# Designing a minibinder for transcriptional coactivator p15

The target is transcriptional coactivator p15 (PC4) from Methylobacteriaceae.

Target sequence: MTDLRIVAIVRKNNLEEVRVSVSTGGRYPLVDMRVFSTTGAKRGEPAATRAGICVPRDQLPALIEALQAAEREASR

Starting binder: SRLKELEKVDPKSALDAILTFASILESISSEEFEKEVEELVKIVKSKFSPGLAEALLKIAKIVLPKDLFEKFEKEFEAQS

All structures and binding effects described here are computed, not measured.

## K58S

Binder K58, in helix 4, has no assignable contacts because the starting design lacks a reliable placement on the target. Would serine be an upgrade for binding?

No, a predicted downgrade. Placement stays uncertain, so contacts cannot explain the loss. Only improvements are carried forward, and the starting sequence remains the working design.

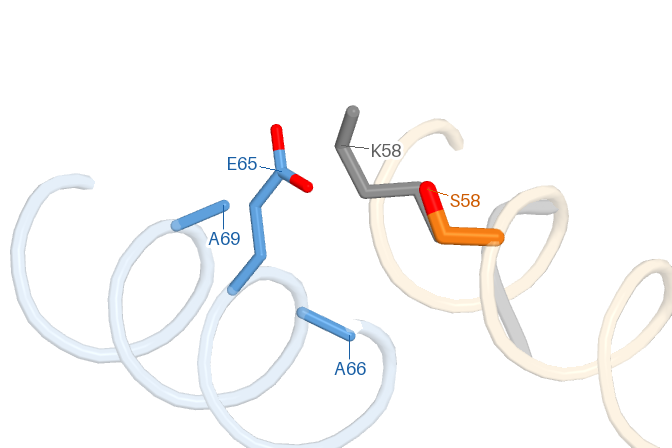
K58S near target E65, A66 and A69, with the old side chain gray, the new one orange and target residues blue. These views use one predicted model apiece and draw its polar contacts as dashes; the description keeps to bonds found in a majority of the models.

## E26V

Binder E26, in helix 2, likewise has no dependable partner. Is binding up, down or flat after E26V?

Down, by prediction. Trading this acid for a hydrophobic side chain leaves the docking unresolved and the cause unclear.

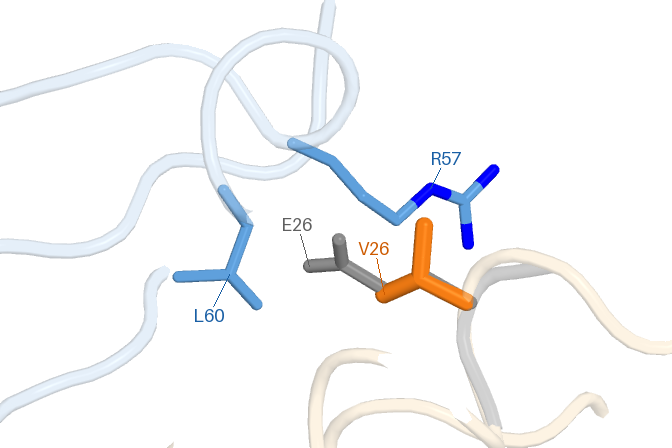
E26V near target R57 and L60, with the old binder laid onto the new pose.

## E26Q

Imagine the same glutamate becoming glutamine. How would affinity compare?

Predicted affinity is far higher, and this becomes the working design. A defined complex emerges, with Q26 resting against target I53 and hydrogen-bonding to the backbone of target C54. Its neutral amide can donate a hydrogen bond, which may explain an advantage over both glutamate and valine.

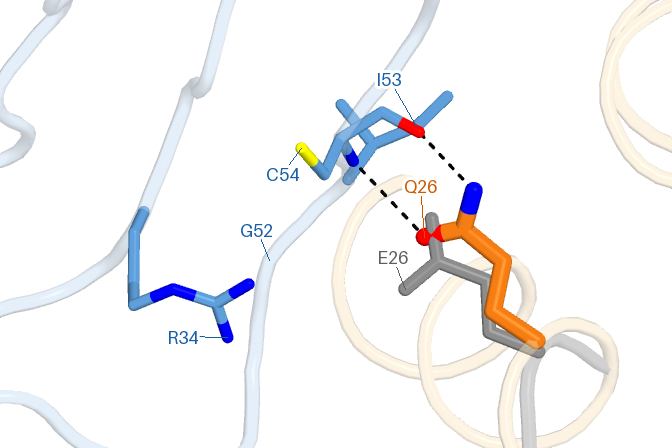
E26Q beside target R34, G52, I53 and C54.

## A14P/S49T/K58R

Binder A14 (helix 2) grazes target A70, loop residue S49 grazes target E73, and K58 lies against target A66 and A69. Will the target be bound less tightly after A14P/S49T/K58R?

No, more tightly in the prediction, and all three are kept. P14 brushes target A70 and A74, and T49 hydrogen-bonds to target E73. R58 retains target A66 and forms a salt bridge with target E65, though it nears the target's positive R72. The new polar contacts may help, but no substitution can be credited alone.

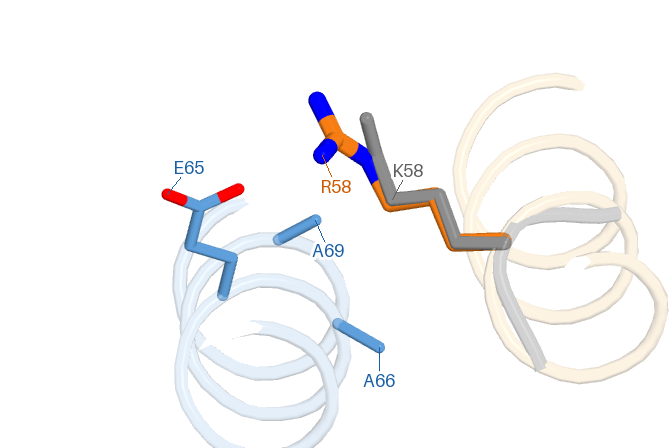
K58R beside target E65, A66 and A69.

## D16N

Binder D16, in helix 2, forms a salt bridge with target K12. Is D16N affinity-enhancing, affinity-reducing or neutral?

Strongly affinity-reducing, as modelled. N16 still touches and hydrogen-bonds to K12, and binder Q26 gains contacts with target G52 and I53. These apparently cannot replace the charge pairing.

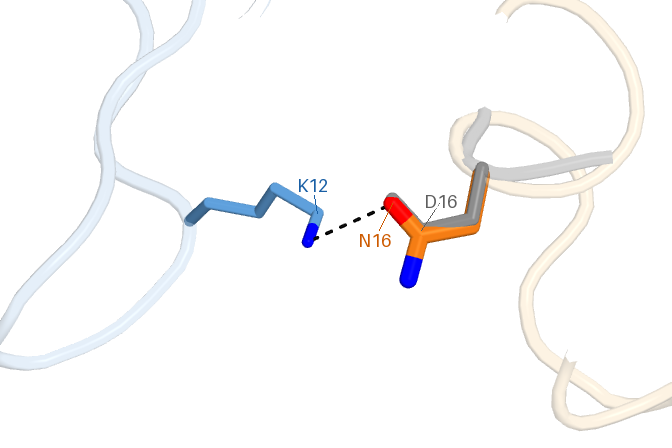
D16N beside target K12.

## E77D

Binder E77, in helix 5, makes no lasting target contact. Would aspartate be an upgrade?

No, the prediction is more of a wash, and E77 stays. D77 also finds no steady partner, which probably makes its shorter reach unimportant.

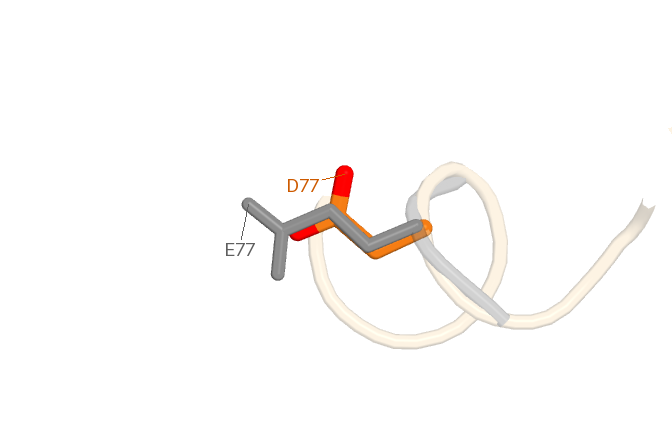
E77D, with no target residue close enough to draw.

## E5K/S23F/I62V

Binder E5 (helix 1) pairs with target R50, S23 (helix 2) hydrogen-bonds to the target backbone at R50 and G52, and I62 (helix 4) nestles against target Q59, A62 and L63. Is binding up, down or flat after E5K/S23F/I62V?

Sharply down in the prediction, with no dependable placement. Charge reversal, a bulky ring replacing a hydroxyl, and reduced packing could each contribute.

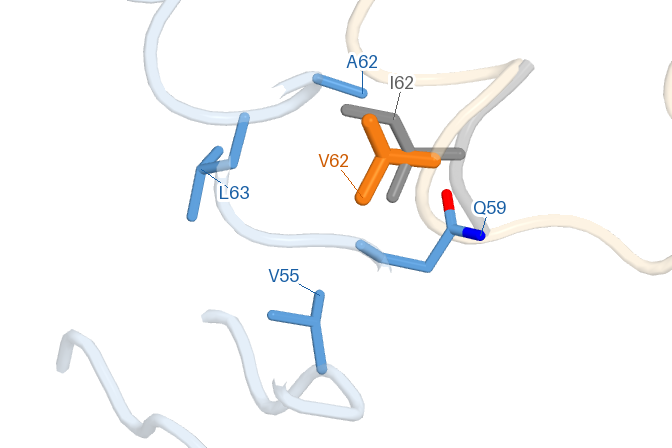
I62V among target V55, Q59, A62 and L63.

## E5D/R58H/I59V

Binder E5 and R58 form salt bridges with target R50 and E65, while I59 (helix 4) contacts target I53 and A66. Imagine shortening all three through E5D/R58H/I59V. How would affinity compare?

Computed affinity is far lower, and the docking becomes uncertain. Mostly neutral histidine may forfeit a salt bridge and valine may leave a gap, but the effects are not separated here.

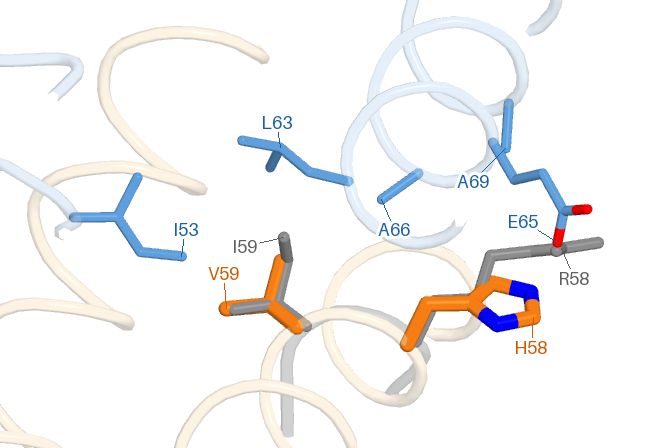
R58H/I59V near target I53, L63, E65, A66 and A69.

## T20V/A55Q/R58M

Binder T20 (helix 2) skims target A51, A55 (helix 4) sits against target A70, and R58 engages target E65 and A66. Will binding be looser after T20V/A55Q/R58M?

Yes, much looser by prediction, without a trustworthy pose. Polar glutamine may suit the alanine-rich surface poorly, and methionine cannot form a salt bridge, though neither is tested alone.

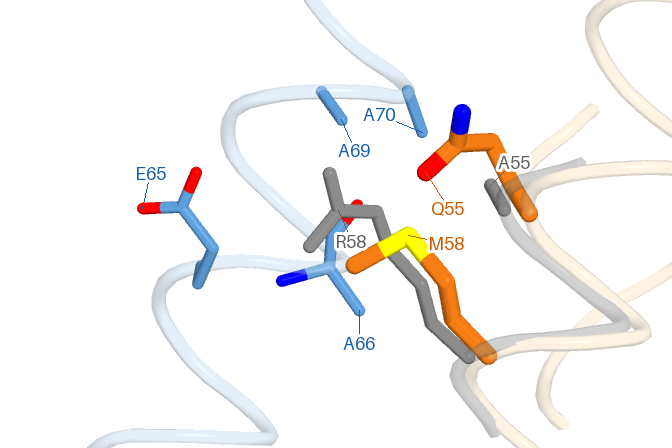
A55Q/R58M near target E65, A66, A69 and A70.

## E5D

Binder E5 pairs with target R50. Is E5D by itself affinity-enhancing, affinity-reducing or neutral?

Neutral, as computed, so E5 stays. D5 preserves the salt bridge, suggesting that either acid will do and that the loss with E5D/R58H/I59V involves R58H, I59V or both.

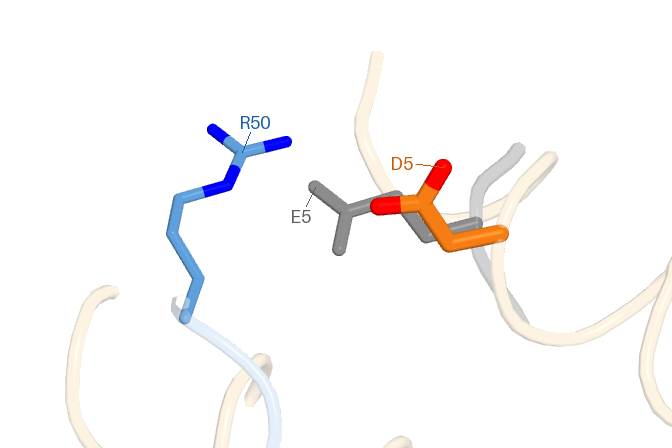
E5D beside target R50.

## A22K

Binder A22, in helix 2, lies against target I53. Suppose lysine takes its place. Would that be an upgrade?

No, a large predicted downgrade, and the binder loses its defined placement. A long, charged side chain probably cannot fit this close hydrophobic contact.

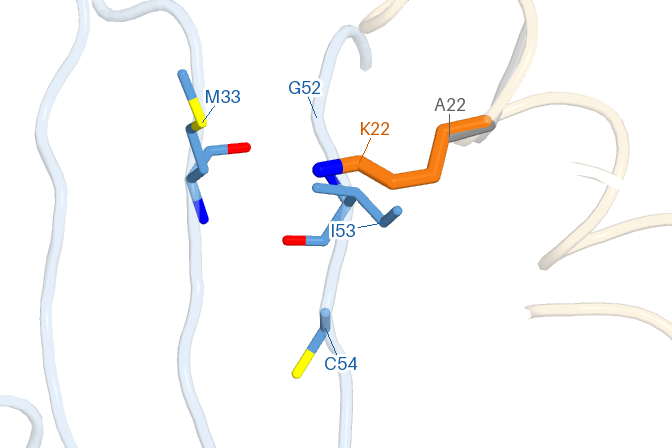
A22K laid onto the earlier pose, near target M33, G52, I53 and C54.

## A55V

Binder A55 rests on target A70. Is binding up, down or flat after A55V?

Up, by prediction, and V55 joins the working design. Valine covers both target A69 and A70, and binder L19 gains contact with target I53. This packing seems to outweigh losing T49's hydrogen bond to target E73 and I59's contacts with target I53 and A66.

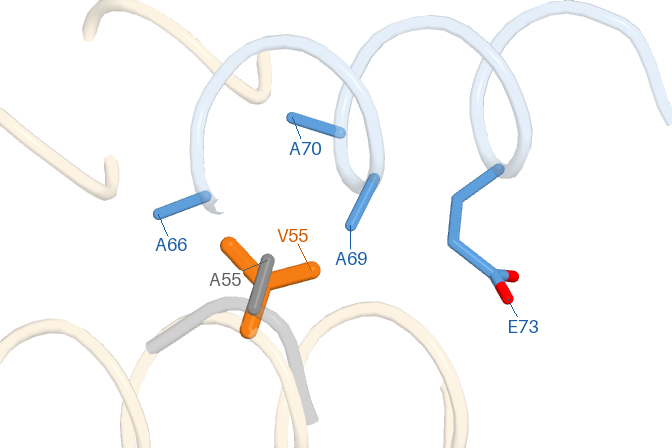
A55V beside target A66, A69, A70 and E73.

## L19H/G51E/L52A

Binder L19 (helix 2) fits among target V18, M33, A51, G52 and I53, sharing a backbone hydrogen bond with G52. Binder G51 and L52 (helix 4) just reach target E73. How would affinity compare with L19H/G51E/L52A?

Expected affinity is far lower, with no reliable docking. Polar histidine in a hydrophobic site is a plausible cause, although an acid near E73 or the trimming of L52 may also matter.

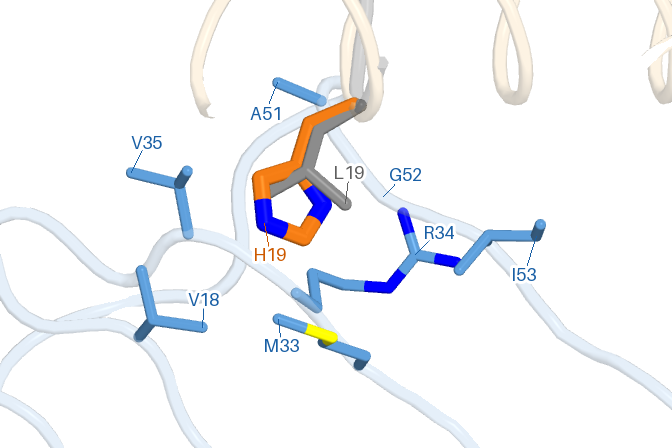
L19H laid onto the earlier pose, among target V18, M33, A51, G52 and I53.

## A22D/L52M/R58H

Binder A22 contacts target I53, L52 grazes target E73, and R58 now leans on target A66, near R72. Will the target be held less tightly after A22D/L52M/R58H?

Yes, far less tightly in the model, and the pose is uncertain. A charge at position 22 may be poorly tolerated, as A22K suggests, but the other two substitutions could share the blame.

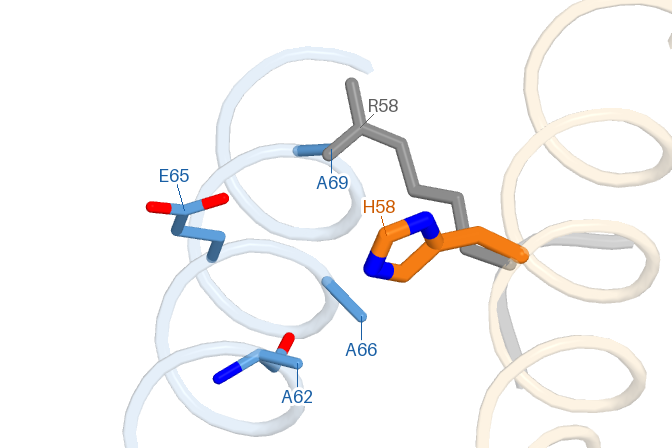
R58H laid onto the earlier pose, near target A62, E65, A66 and A69.

## G51K/V55A/R58K

Binder G51 skims target E73, V55 covers target A69 and A70, and R58 touches target A66. Is G51K/V55A/R58K affinity-enhancing, affinity-reducing or neutral?

Strongly affinity-reducing, by prediction. Yet K51 meets target E73, K58 forms a salt bridge with target E65, and binder P14, Q26 and I59 gain contacts. A55 only brushes the target helix, which may cost packing, but the contacts do not explain so large a drop.

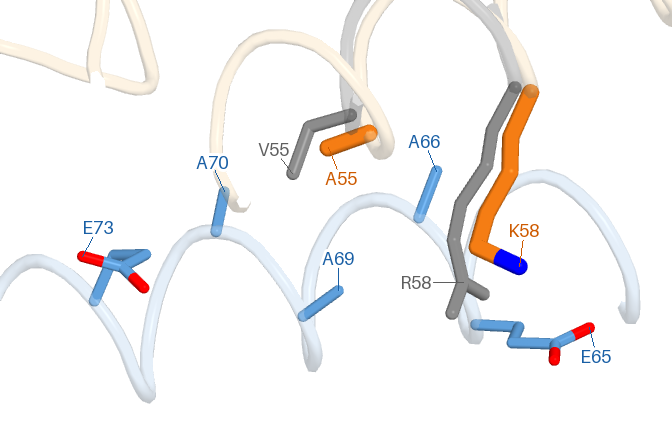
V55A/R58K near target E65, A66, A69, A70 and E73.

## V55I

Binder V55 sits on target A69 and A70. Would the larger isoleucine be an upgrade?

No, predicted binding is about the same, and V55 stays. I55 covers the same alanines, so its extra carbon seems to add little, even though binder P14 gains packing against target A74 and T49 regains its hydrogen bond to target E73.

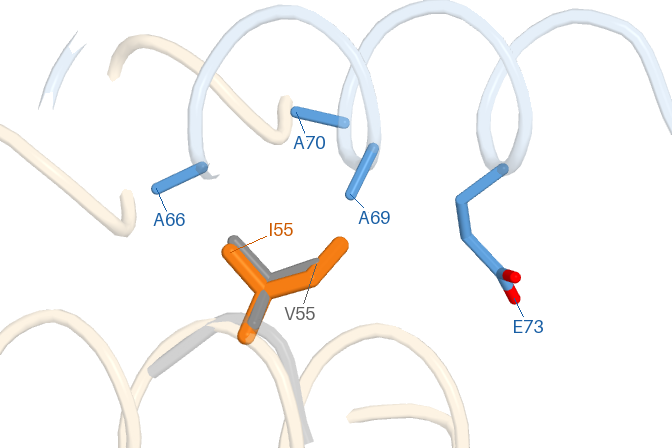
V55I beside target A66, A69, A70 and E73.

## A14P/E26Q/S49T/A55V/K58R

The best design carries these five substitutions. It is predicted to bind far better than the start, through a confidently modelled interface.

Final binder: SRLKELEKVDPKSPLDAILTFASILQSISSEEFEKEVEELVKIVKSKFTPGLAEVLLRIAKIVLPKDLFEKFEKEFEAQS

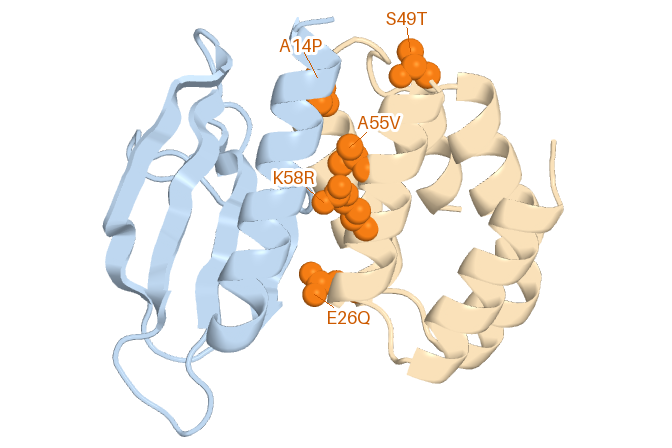
The final complex, with the target pale blue, the binder pale orange and side chains that differ from the start as orange spheres.

The predictions favor an interface carried by binder helices 2 and 4. Against the target's strands, they favor hydrophobic L15 and L19 at target V18, with L19, a small A22 and V63 gathered around target I53. Binder S23 and Q26 hydrogen-bond to the target backbone, and the neutral amide at 26 gives the clearest single gain.

Along the target's helix, the predictions favor valine or isoleucine at binder position 55, with R58 and I62 packing nearby, although those two are never tested in isolation. Acids suit the target's basic residues: aspartate at 16 for target K12, and either acid at 5 for target R50.

The predictions argue against neutralizing binder D16, placing a long or charged side chain at 22, or using glutamate or valine at 26. Polar replacements for the binder's hydrophobic contacts at 19 and 55 also look risky, though that evidence comes only from combined substitutions.